Engineer: The binder, an antibody Fv, covers a patch of strands, neighbouring loops and a bit of helix on a peptidase inhibitor I78 family protein from Xanthomonadaceae.

The target is: MLSGCISSVGPRVSGSGRCSDESLHWAVGQPANEENMRRISRESGAGLVNPIGPDRSVQKDHRDDRLRVFIDANNVIQAARCE

The starting design is: VH: EVQLQQSGPELVKPGASVKMSCKASGYTSNDNENHWVKQKPGQGLEWIGYIDLDTDRIKYNEKFKGKATLTSDKSSSTAYMELSSLTSEDSAVYYCARGFTMAYWGQGTLVTVSA VL: DIVMTQSPATLSVTPGDRVSLSCRASQSVYKALHWYRQKSHESPRLLIKYATTSVSGIPSRFSGSGSGSDFTLSINSVEPEDVGVYYCQNYFKNKATFGSGTKLEIK

Here is the predicted structure of the unmutated complex.
């Protein structure tokens, strides 16, 4: 179902781009919809937000500016981590 | 079908160490956290820590720092836990569980510490 | 550290009863609360994730409610195979904590 005012705006990049996940605990268990993903991006301050779907593994690397958002098959946020 | 197979029971003496394993099969997910949980006979569940097989991130319950050491081998989808300086208080069943919600559990490894 | 308090400690019921099991966290964990059942001599089994979300393969008589710090697991009509110990668990700030458990018995 499409909302009447769908925006194609992706996750925001804000501030220094340095990622903080200390304020993101509210997101765990919430739907990974546009509103929540925009809020997560804004609150993290991350320069890059990388949604990780249920069938994708992650690379063993680290970036100070990246937020990884783990999403299950039901489109539910499982974790949001700066790594 | 996802299965977590743990290594067999251990009968050990006080002061020794034991290393147990937890191998996942049929598991493909963005979520490769392997948790370890202790349960003494007739008691509840106590979280020990986890290792993320993708990133090597490890987190311990403070109570188990120095007691448990978590390692993994991503290529075989196997997580390991070593318990050191064993005492009778370490006699328990130790479970592994996989995922952020611990959706998949192994059958448990019984450790009995006896003189 | 977060303390998880479950009540009652033991619940004795008749098959067909509707029951509710309580779990309270010492601080808000939002929806990061999961429920498990452990039957005698078995591994725990996930029943409800994220406080309210059903899990594939779990009978529909199990449901969860609550958010923040006060959570309830409901069993609409208890069956004999529901005997076991029920644990709530929060996974919050990369740490997991289990509650003390509620033992469900059939009279």
């Amino acid at each position: 179902m499409l909302s009447g005012c769908i925006s194609s705006v992706g996750p925001r990049v804000s501030g220094s781009g340095r990622c903080s996940d200390e304020s993101l605990h509210w997101a765990v268990g919430q739907p990974a919809n546009e509103e929540n993903m925009r809020r997560i991006s804004r609150e993290s301050g991350a320069g890059l937000v990388n949604p990780i779907g249920p069938d994708r593994s992650v690379q063993k690397d680290h970036r100070d500016d990246r937020l990884r958002v783990f999403i299950d098959a039901n489109n539910v946020i499982q974790a949001a981590r700066c790594e | 079908e996802v299965q977590l197979q743990q290594s067999g029971p251990e009968l050990v003496k006080p002061g020794a160490s034991v290393k147990m394993s937890c191998k996942a099969s049929g598991y493909t997910s963005n979520d490769n956290e392997n948790h370890w949980v202790k349960q003494k006979p007739g008691q509840g569940l106590e979280w020990i820590g986890y290792i993320d097989l993708d990133t090597d991130r490890i987190k311990y319950n403070e109570k188990f720092k120095g007691k448990a050491t978590l390692t993994s081998d991503k290529s075989s989808s196997t997580a390991y836990m070593e318990l050191s300086s064993l005492t009778s208080e370490d006699s328990a069943v130790y479970y592994c569980a996989r995922g952020f919600t611990m959706a998949y559990w192994g059958q448990g490894t019984l450790v009995t510490v006896s003189a | 550290d977060i303390v998880m308090t479950q009540s009652p400690a033991t619940l004795s019921v008749t098959p067909g009863d509707r029951v509710s099991l309580s779990c309270r966290a010492s601080q808000s964990v939002y929806k990061a609360l999961h429920w498990y059942r452990q039957k005698s001599h078995e591994s725990p089994r996930l029943l409800i994730k994220y406080a309210t979300t059903s899990v594939s393969g779990i009978p529909s008589r199990f449901s969860g409610s609550g958010s923040g710090s006060d959570f309830t697991l409901s069993i609409n009509s208890v069956e004999p195979e529901d005997v076991g110990v029920y644990y709530c668990q929060n996974y919050f700030k990369n740490k997991a904590t289990f509650g003390s458990g509620t033992k469900l018995e059939i009279k």

Analyst: All structures and outcomes here are computed, with no experimental confirmation. H: and L: mark the binder's heavy and light chains, and unprefixed residues are the target's. Numbering runs sequentially along each chain.

Engineer: Which way, if any, does binding move with arginine in place of H:Ser29 and serine in place of H:Phe100?

Analyst: Sharply downward, by prediction. H:Ser29 only grazes the target, but H:Phe100 lies against Phe70, Gln78, Ala79 and Arg81. This candidate has no reliable pose. Losing the ring is a plausible cause, though the mutations are not separated.

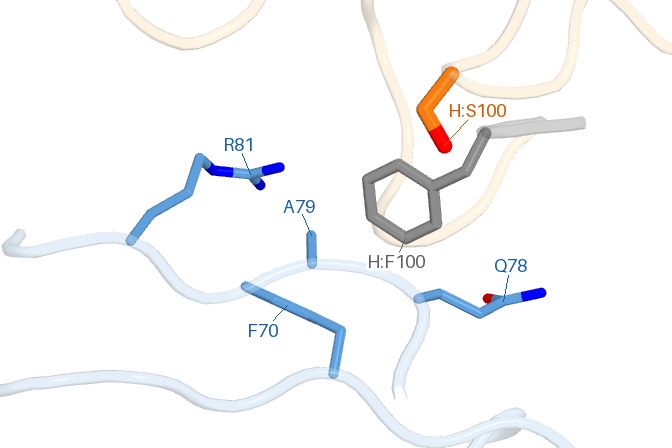
Serine in place of H:Phe100 beside Phe70, Gln78, Ala79 and Arg81, with the old side chain gray, the new orange and target residues blue. The close-ups each come from a single predicted structure, whose polar contacts are dashed; some don't hold up in repeat predictions, and the text doesn't count them.

Engineer: Is the candidate with isoleucine in place of L:Thr53 and tyrosine in place of L:Phe92 stronger or weaker?

Analyst: Predicted stronger. Isoleucine reaches Val76, where threonine has no lasting contact, and either ring at L:92 rests on His25. The added hydrophobic contact may explain the gain. Both mutations carry forward into the working design, our basis for comparison.

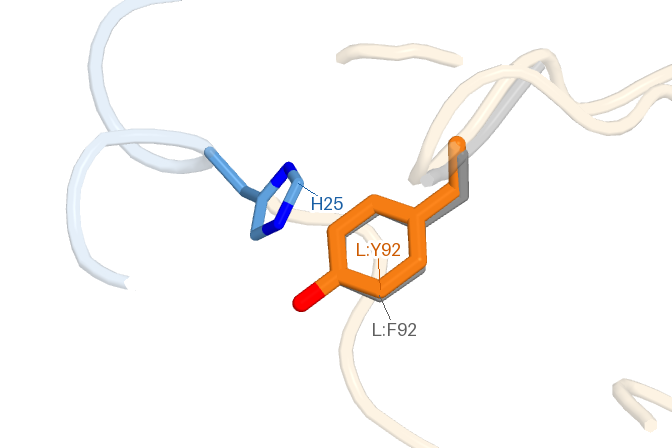
Tyrosine in place of L:Phe92, beside His25.

Engineer: Are tyrosine in place of H:Thr28 and glutamate in place of H:Asn30 a gain or a loss?

Analyst: Seemingly a wash, as modelled, so neither stays. Tyrosine finds no steady partner. Glutamate gives up asparagine's packing and its hydrogen bonds to the Ile52 and Gly53 backbone, keeping only the backbone bond with Pro54. Those side-chain contacts appear dispensable.

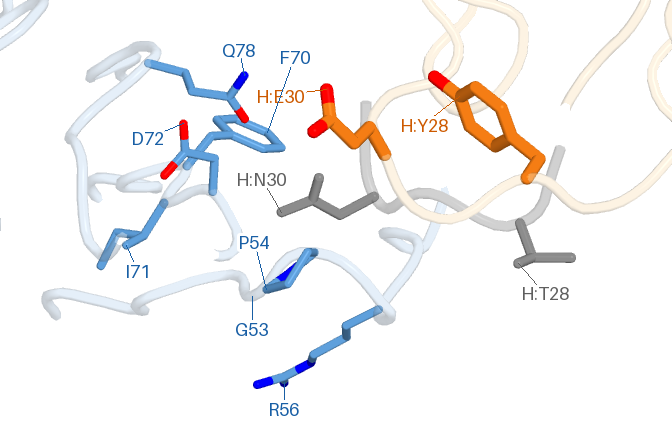
Tyrosine in place of H:Thr28 and glutamate in place of H:Asn30, near Gly53, Pro54 and Phe70.

Engineer: Is binding tighter or looser with aspartate in place of H:Arg57, asparagine in place of L:Tyr30 and tryptophan in place of L:Lys31?

Analyst: Far looser, in the prediction. The candidate removes the arginine that pairs with Glu83 and the ring covering His25 and Trp26, while adding bulk near Gly29. It cannot be placed with confidence, and any of the three could be responsible.

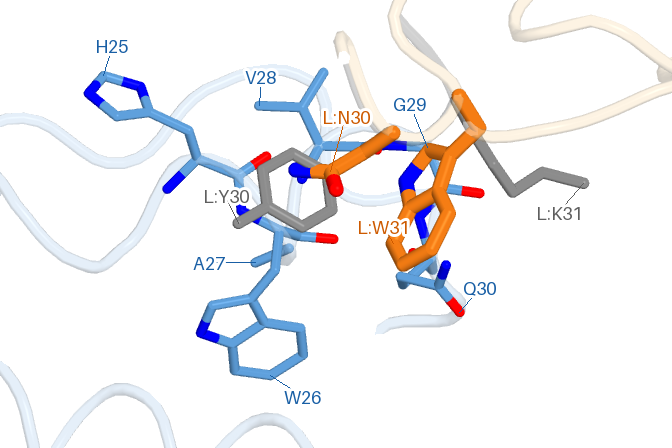
Asparagine in place of L:Tyr30 and tryptophan in place of L:Lys31, overlaid on the earlier pose near His25, Trp26 and Gly29.

Engineer: Does glycine in place of L:Tyr30 raise, lower or preserve binding?

Analyst: It lowers predicted binding. Glycine has no side chain to cover His25 and Trp26, and L:Lys93 also loses His25. These two target rings seem to favor a broad aromatic partner.

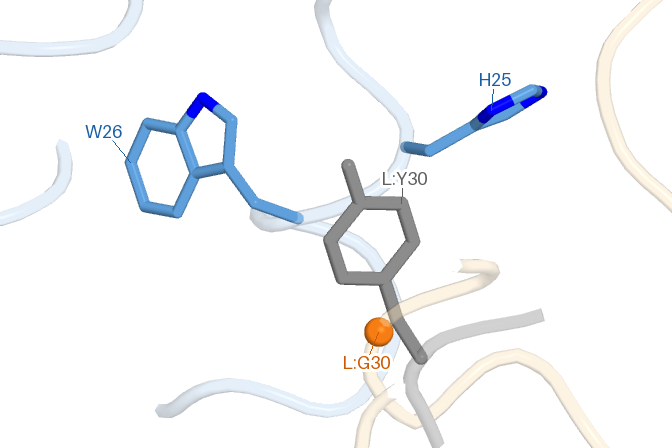
Glycine in place of L:Tyr30, beside His25 and Trp26.

Engineer: Where does binding go with tyrosine in place of H:Asn30, methionine in place of H:Phe100 and threonine in place of L:Tyr30?

Analyst: Steeply downward, as computed. The rings facing Phe70 and Trp26 both go, along with asparagine's hydrogen-bonding amide, and no dependable pose emerges. Stripping two aromatic contacts may be too much, but no single mutation can take the blame.

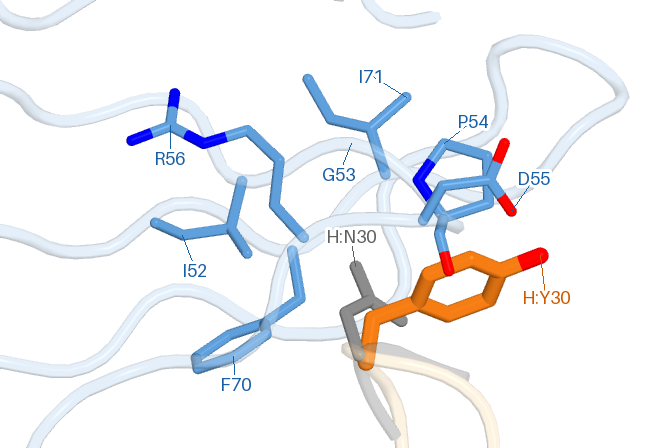
Tyrosine in place of H:Asn30, overlaid on the earlier pose near Ile52, Gly53 and Pro54.

Engineer: Does asparagine in place of H:Asp31 make a stronger or weaker binder?

Analyst: Stronger, by prediction, and it joins the working design. This residue in the first heavy-chain binding loop goes from brushing Gln78 to brushing Arg81. Its neighbour H:Asn30 gains a hydrogen bond to Gln78, while packing on Ile52, Val58 and His25 thins. Removing the charge may help the loop settle, but the contacts give no clear explanation.

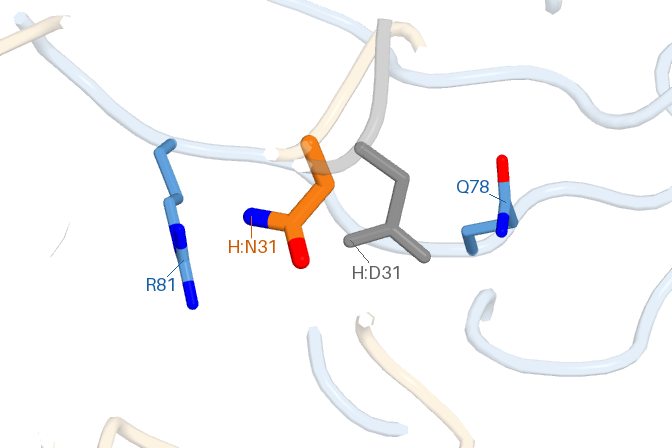
Asparagine in place of H:Asp31, near Gln78 and Arg81.

Engineer: Is it a gain or a loss to put histidine in place of L:Tyr50, phenylalanine in place of L:Tyr92 and proline in place of L:Asn94?

Analyst: A large predicted loss. L:Tyr50 spans Val28, Gly29, Val76 and Gln78, whereas the smaller histidine reaches only Gly29. Proline drops the hydrogen bond to Arg81, and H:Asn30 loses its bond to Gln78. Phenylalanine still meets His25. The cost may well be shared.

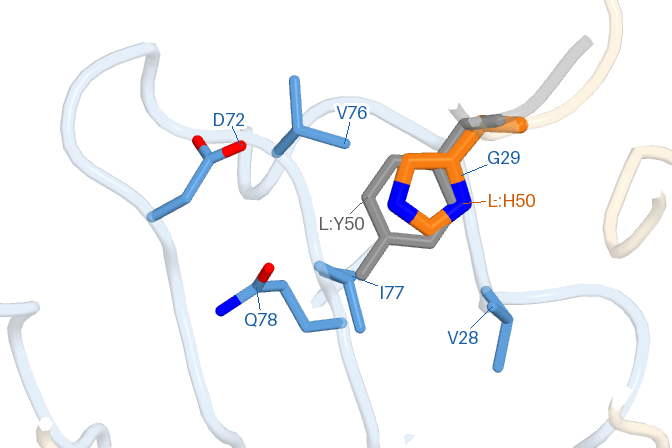
Histidine in place of L:Tyr50, near Val28, Gly29, Val76 and Gln78.

Engineer: On the present working design, is glycine in place of L:Tyr30 tighter or looser?

Analyst: Much looser, as modelled. His25 and Trp26 again lose their aromatic partner, and this time the bond from H:Asn30 to Gln78 also disappears, which may contribute to the larger drop.

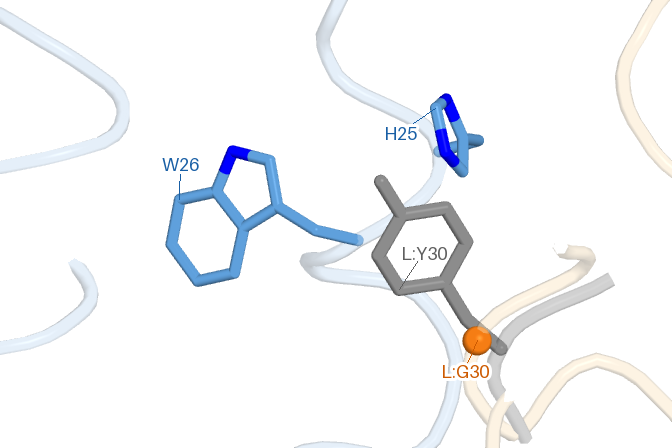
Glycine in place of L:Tyr30, with His25 and Trp26.

Engineer: Does glycine in place of L:Tyr30, together with valine in place of L:Ala32, raise, lower or preserve binding?

Analyst: It lowers computed binding. The tyrosine's contacts vanish, while valine touches Val28 as alanine does. L:Lys93 regains His25, but L:Tyr50 loses Val28. The drop is milder than with glycine alone, so valine may compensate in part.

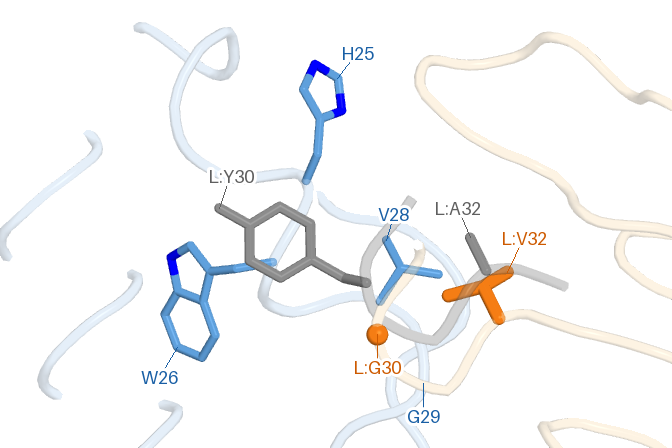
Glycine in place of L:Tyr30 and valine in place of L:Ala32, near His25, Trp26 and Val28.

Engineer: In what direction do glutamine in place of H:Glu33 and tyrosine in place of L:Lys31 move binding?

Analyst: Far downward, by prediction. Neutral glutamine cannot reproduce the salt bridge from H:Glu33 to Arg81, and tyrosine adds a ring where lysine skims Val28, Gly29 and Gln30. Without a trustworthy pose, the lost charge is only a suspect.

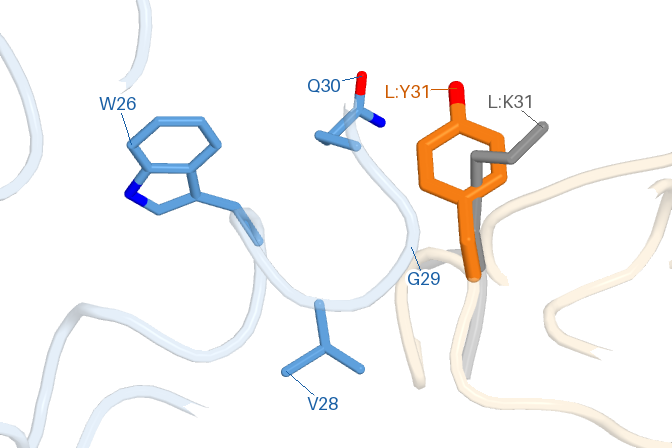
Tyrosine in place of L:Lys31, overlaid on the earlier pose near Val28, Gly29 and Gln30.

Engineer: Is the candidate with glutamine in place of L:Asn94 stronger or weaker?

Analyst: Neither; it is predicted about on par and is not kept. The longer amide trades a hydrogen bond to Arg81 for packing against it, and L:Lys93 picks up His25, apparently an even exchange.

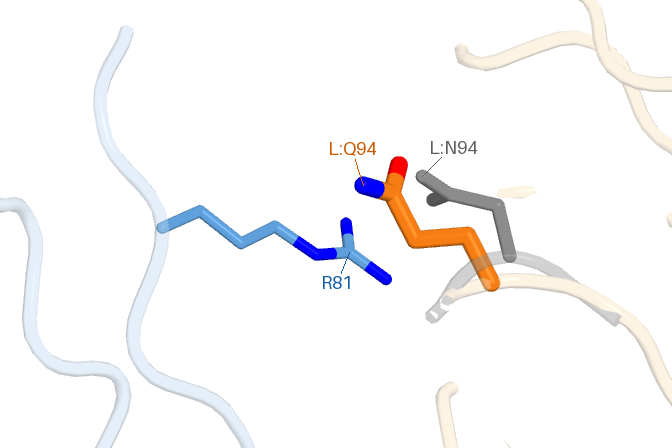
Glutamine in place of L:Asn94, beside Arg81.

Engineer: Is arginine in place of L:Tyr92 a gain or a loss?

Analyst: Seemingly a loss, as computed. Arginine still lies against His25, and L:Lys93 joins it, so the contacts alone don't explain this. A rigid, neutral ring may suit that histidine better than a flexible, charged chain.

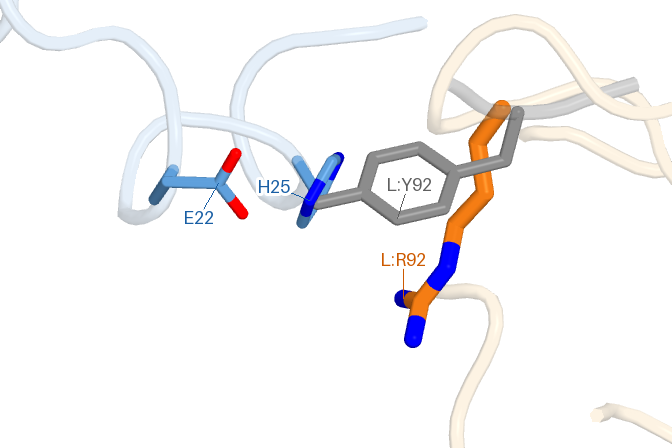
Arginine in place of L:Tyr92, near Glu22 and His25.

Engineer: Is binding tighter or looser with proline in place of H:Leu53, threonine in place of L:Tyr91 and aspartate in place of L:Asn94?

Analyst: Predicted tighter, and all three enter the working design. Arg81 loses hydrogen bonds from L:Tyr91 and L:Asn94 but gains a salt bridge with the aspartate, a hydrogen bond from H:Tyr50 and packing from H:Arg57. Proline only grazes Lys60. H:Asn30 lets go of Phe70 and Gln78, and L:Tyr30 of His25. A second negative charge beside Arg81 plausibly outweighs those losses, though its effect is not isolated.

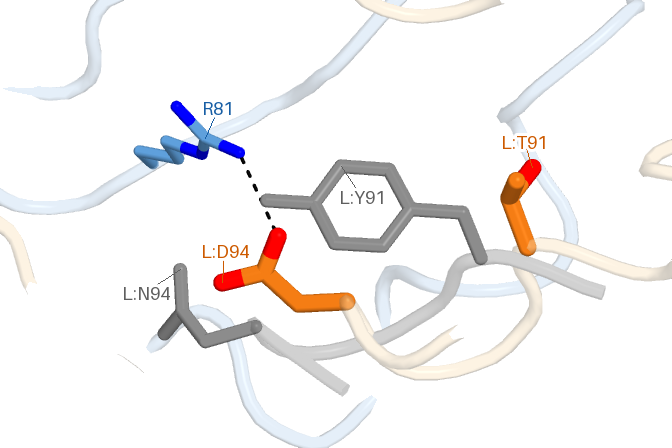
Threonine in place of L:Tyr91 and aspartate in place of L:Asn94, beside Arg81.

Engineer: Do aspartate in place of H:Tyr50, tryptophan in place of H:Phe100 and leucine in place of L:Tyr92 raise, lower or preserve binding?

Analyst: They greatly lower predicted binding. Tryptophan keeps the strand contacts and adds Arg81, and leucine still meets His25. However, aspartate loses the hydrogen bond to Arg81, H:Arg57 parts from Glu83, and positive H:Lys59 comes near Arg81. That suggests a disturbed charge network despite retained packing.

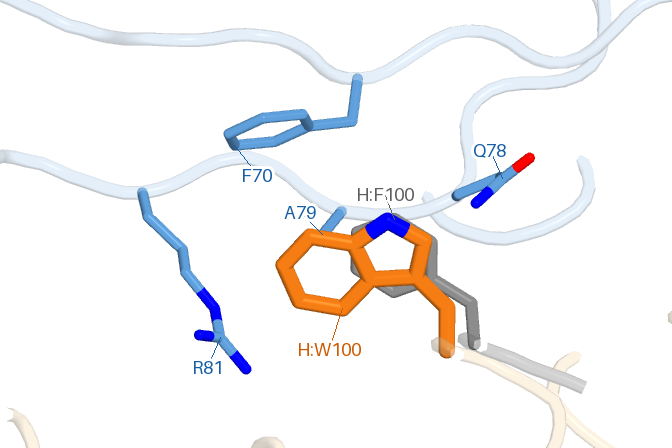
Tryptophan in place of H:Phe100, beside Phe70, Gln78, Ala79 and Arg81.

Engineer: Which way does binding move with methionine in place of H:Asn30 and glutamine in place of H:Tyr50?

Analyst: It stays about level in the prediction, and the working design stands. Methionine settles against Pro54, Asp55 and Arg56, where asparagine now makes only glancing contact, and H:Asp54 regains Val58. Glutamine loses the hydrogen bond to Arg81, so the effects may cancel.

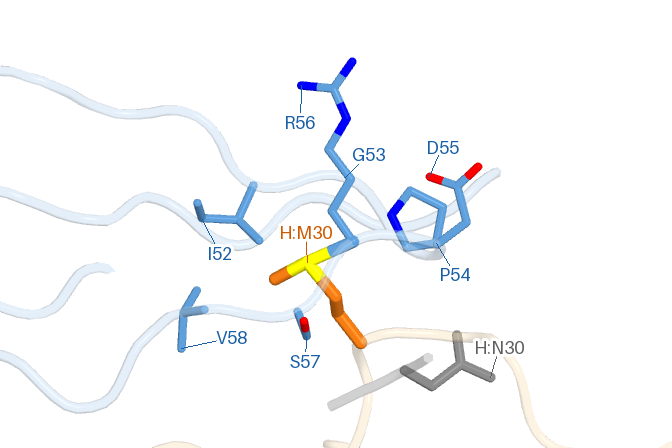
Methionine in place of H:Asn30, near Pro54, Asp55 and Arg56.

Engineer: Is the candidate with threonine in place of H:Ser29 and phenylalanine in place of L:Tyr30 stronger or weaker?

Analyst: Weaker, as modelled. Threonine skims Pro54 as serine does, and phenylalanine keeps Trp26. These unchanged contacts do not reveal whether the added methyl or the missing hydroxyl matters.

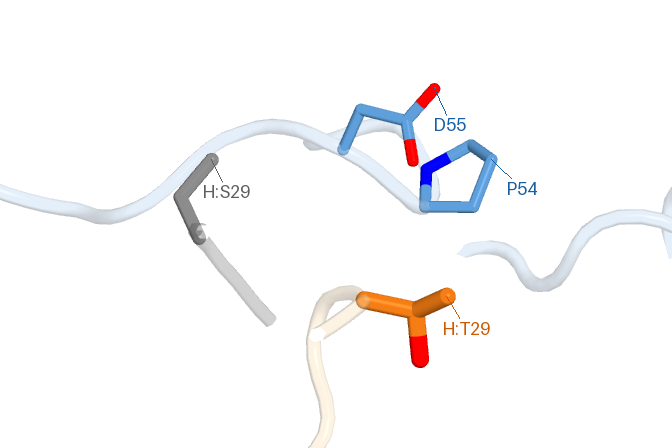
Threonine in place of H:Ser29 near Pro54 and Asp55, with the earlier binder overlaid on the new pose.

Engineer: Which design comes out best overall?

Analyst: The one carrying H:Asn31, H:Pro53, L:Ile53, L:Thr91, L:Tyr92 and L:Asp94. It has a confidently modelled interface and is predicted to bind far better than the start.

Its sequence is: VH: EVQLQQSGPELVKPGASVKMSCKASGYTSNNNENHWVKQKPGQGLEWIGYIDPDTDRIKYNEKFKGKATLTSDKSSSTAYMELSSLTSEDSAVYYCARGFTMAYWGQGTLVTVSA VL: DIVMTQSPATLSVTPGDRVSLSCRASQSVYKALHWYRQKSHESPRLLIKYATISVSGIPSRFSGSGSGSDFTLSINSVEPEDVGVYYCQNTYKDKATFGSGTKLEIK

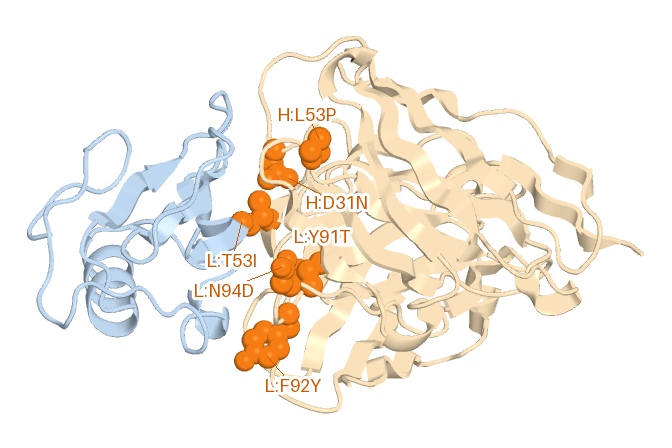
The final complex, with the target pale blue, the binder pale orange and side chains differing from the start as orange spheres.

Engineer: What does this target want from a binder?

Analyst: The predictions favor aromatic rings at the main packing sites: H:Phe100 on Phe70, Gln78 and Ala79, L:Tyr50 across Val28 and Val76, L:Tyr30 on Trp26, and L:Tyr92 on His25. Hydrophobic L:Ile53 adds cover on Val76.

They also favor complementary charges: H:Glu33 and L:Asp94 around Arg81, with H:Arg57 at Glu83. H:Asp56 pairs with Lys60 and L:Lys49 with Asp72, though neither is varied. H:30 appears more tolerant.

They argue most directly against glycine at L:30 and arginine at L:92. From combined mutations, they also caution against shrinking the rings at H:100 and L:50 or breaking the salt bridges to Arg81 and Glu83.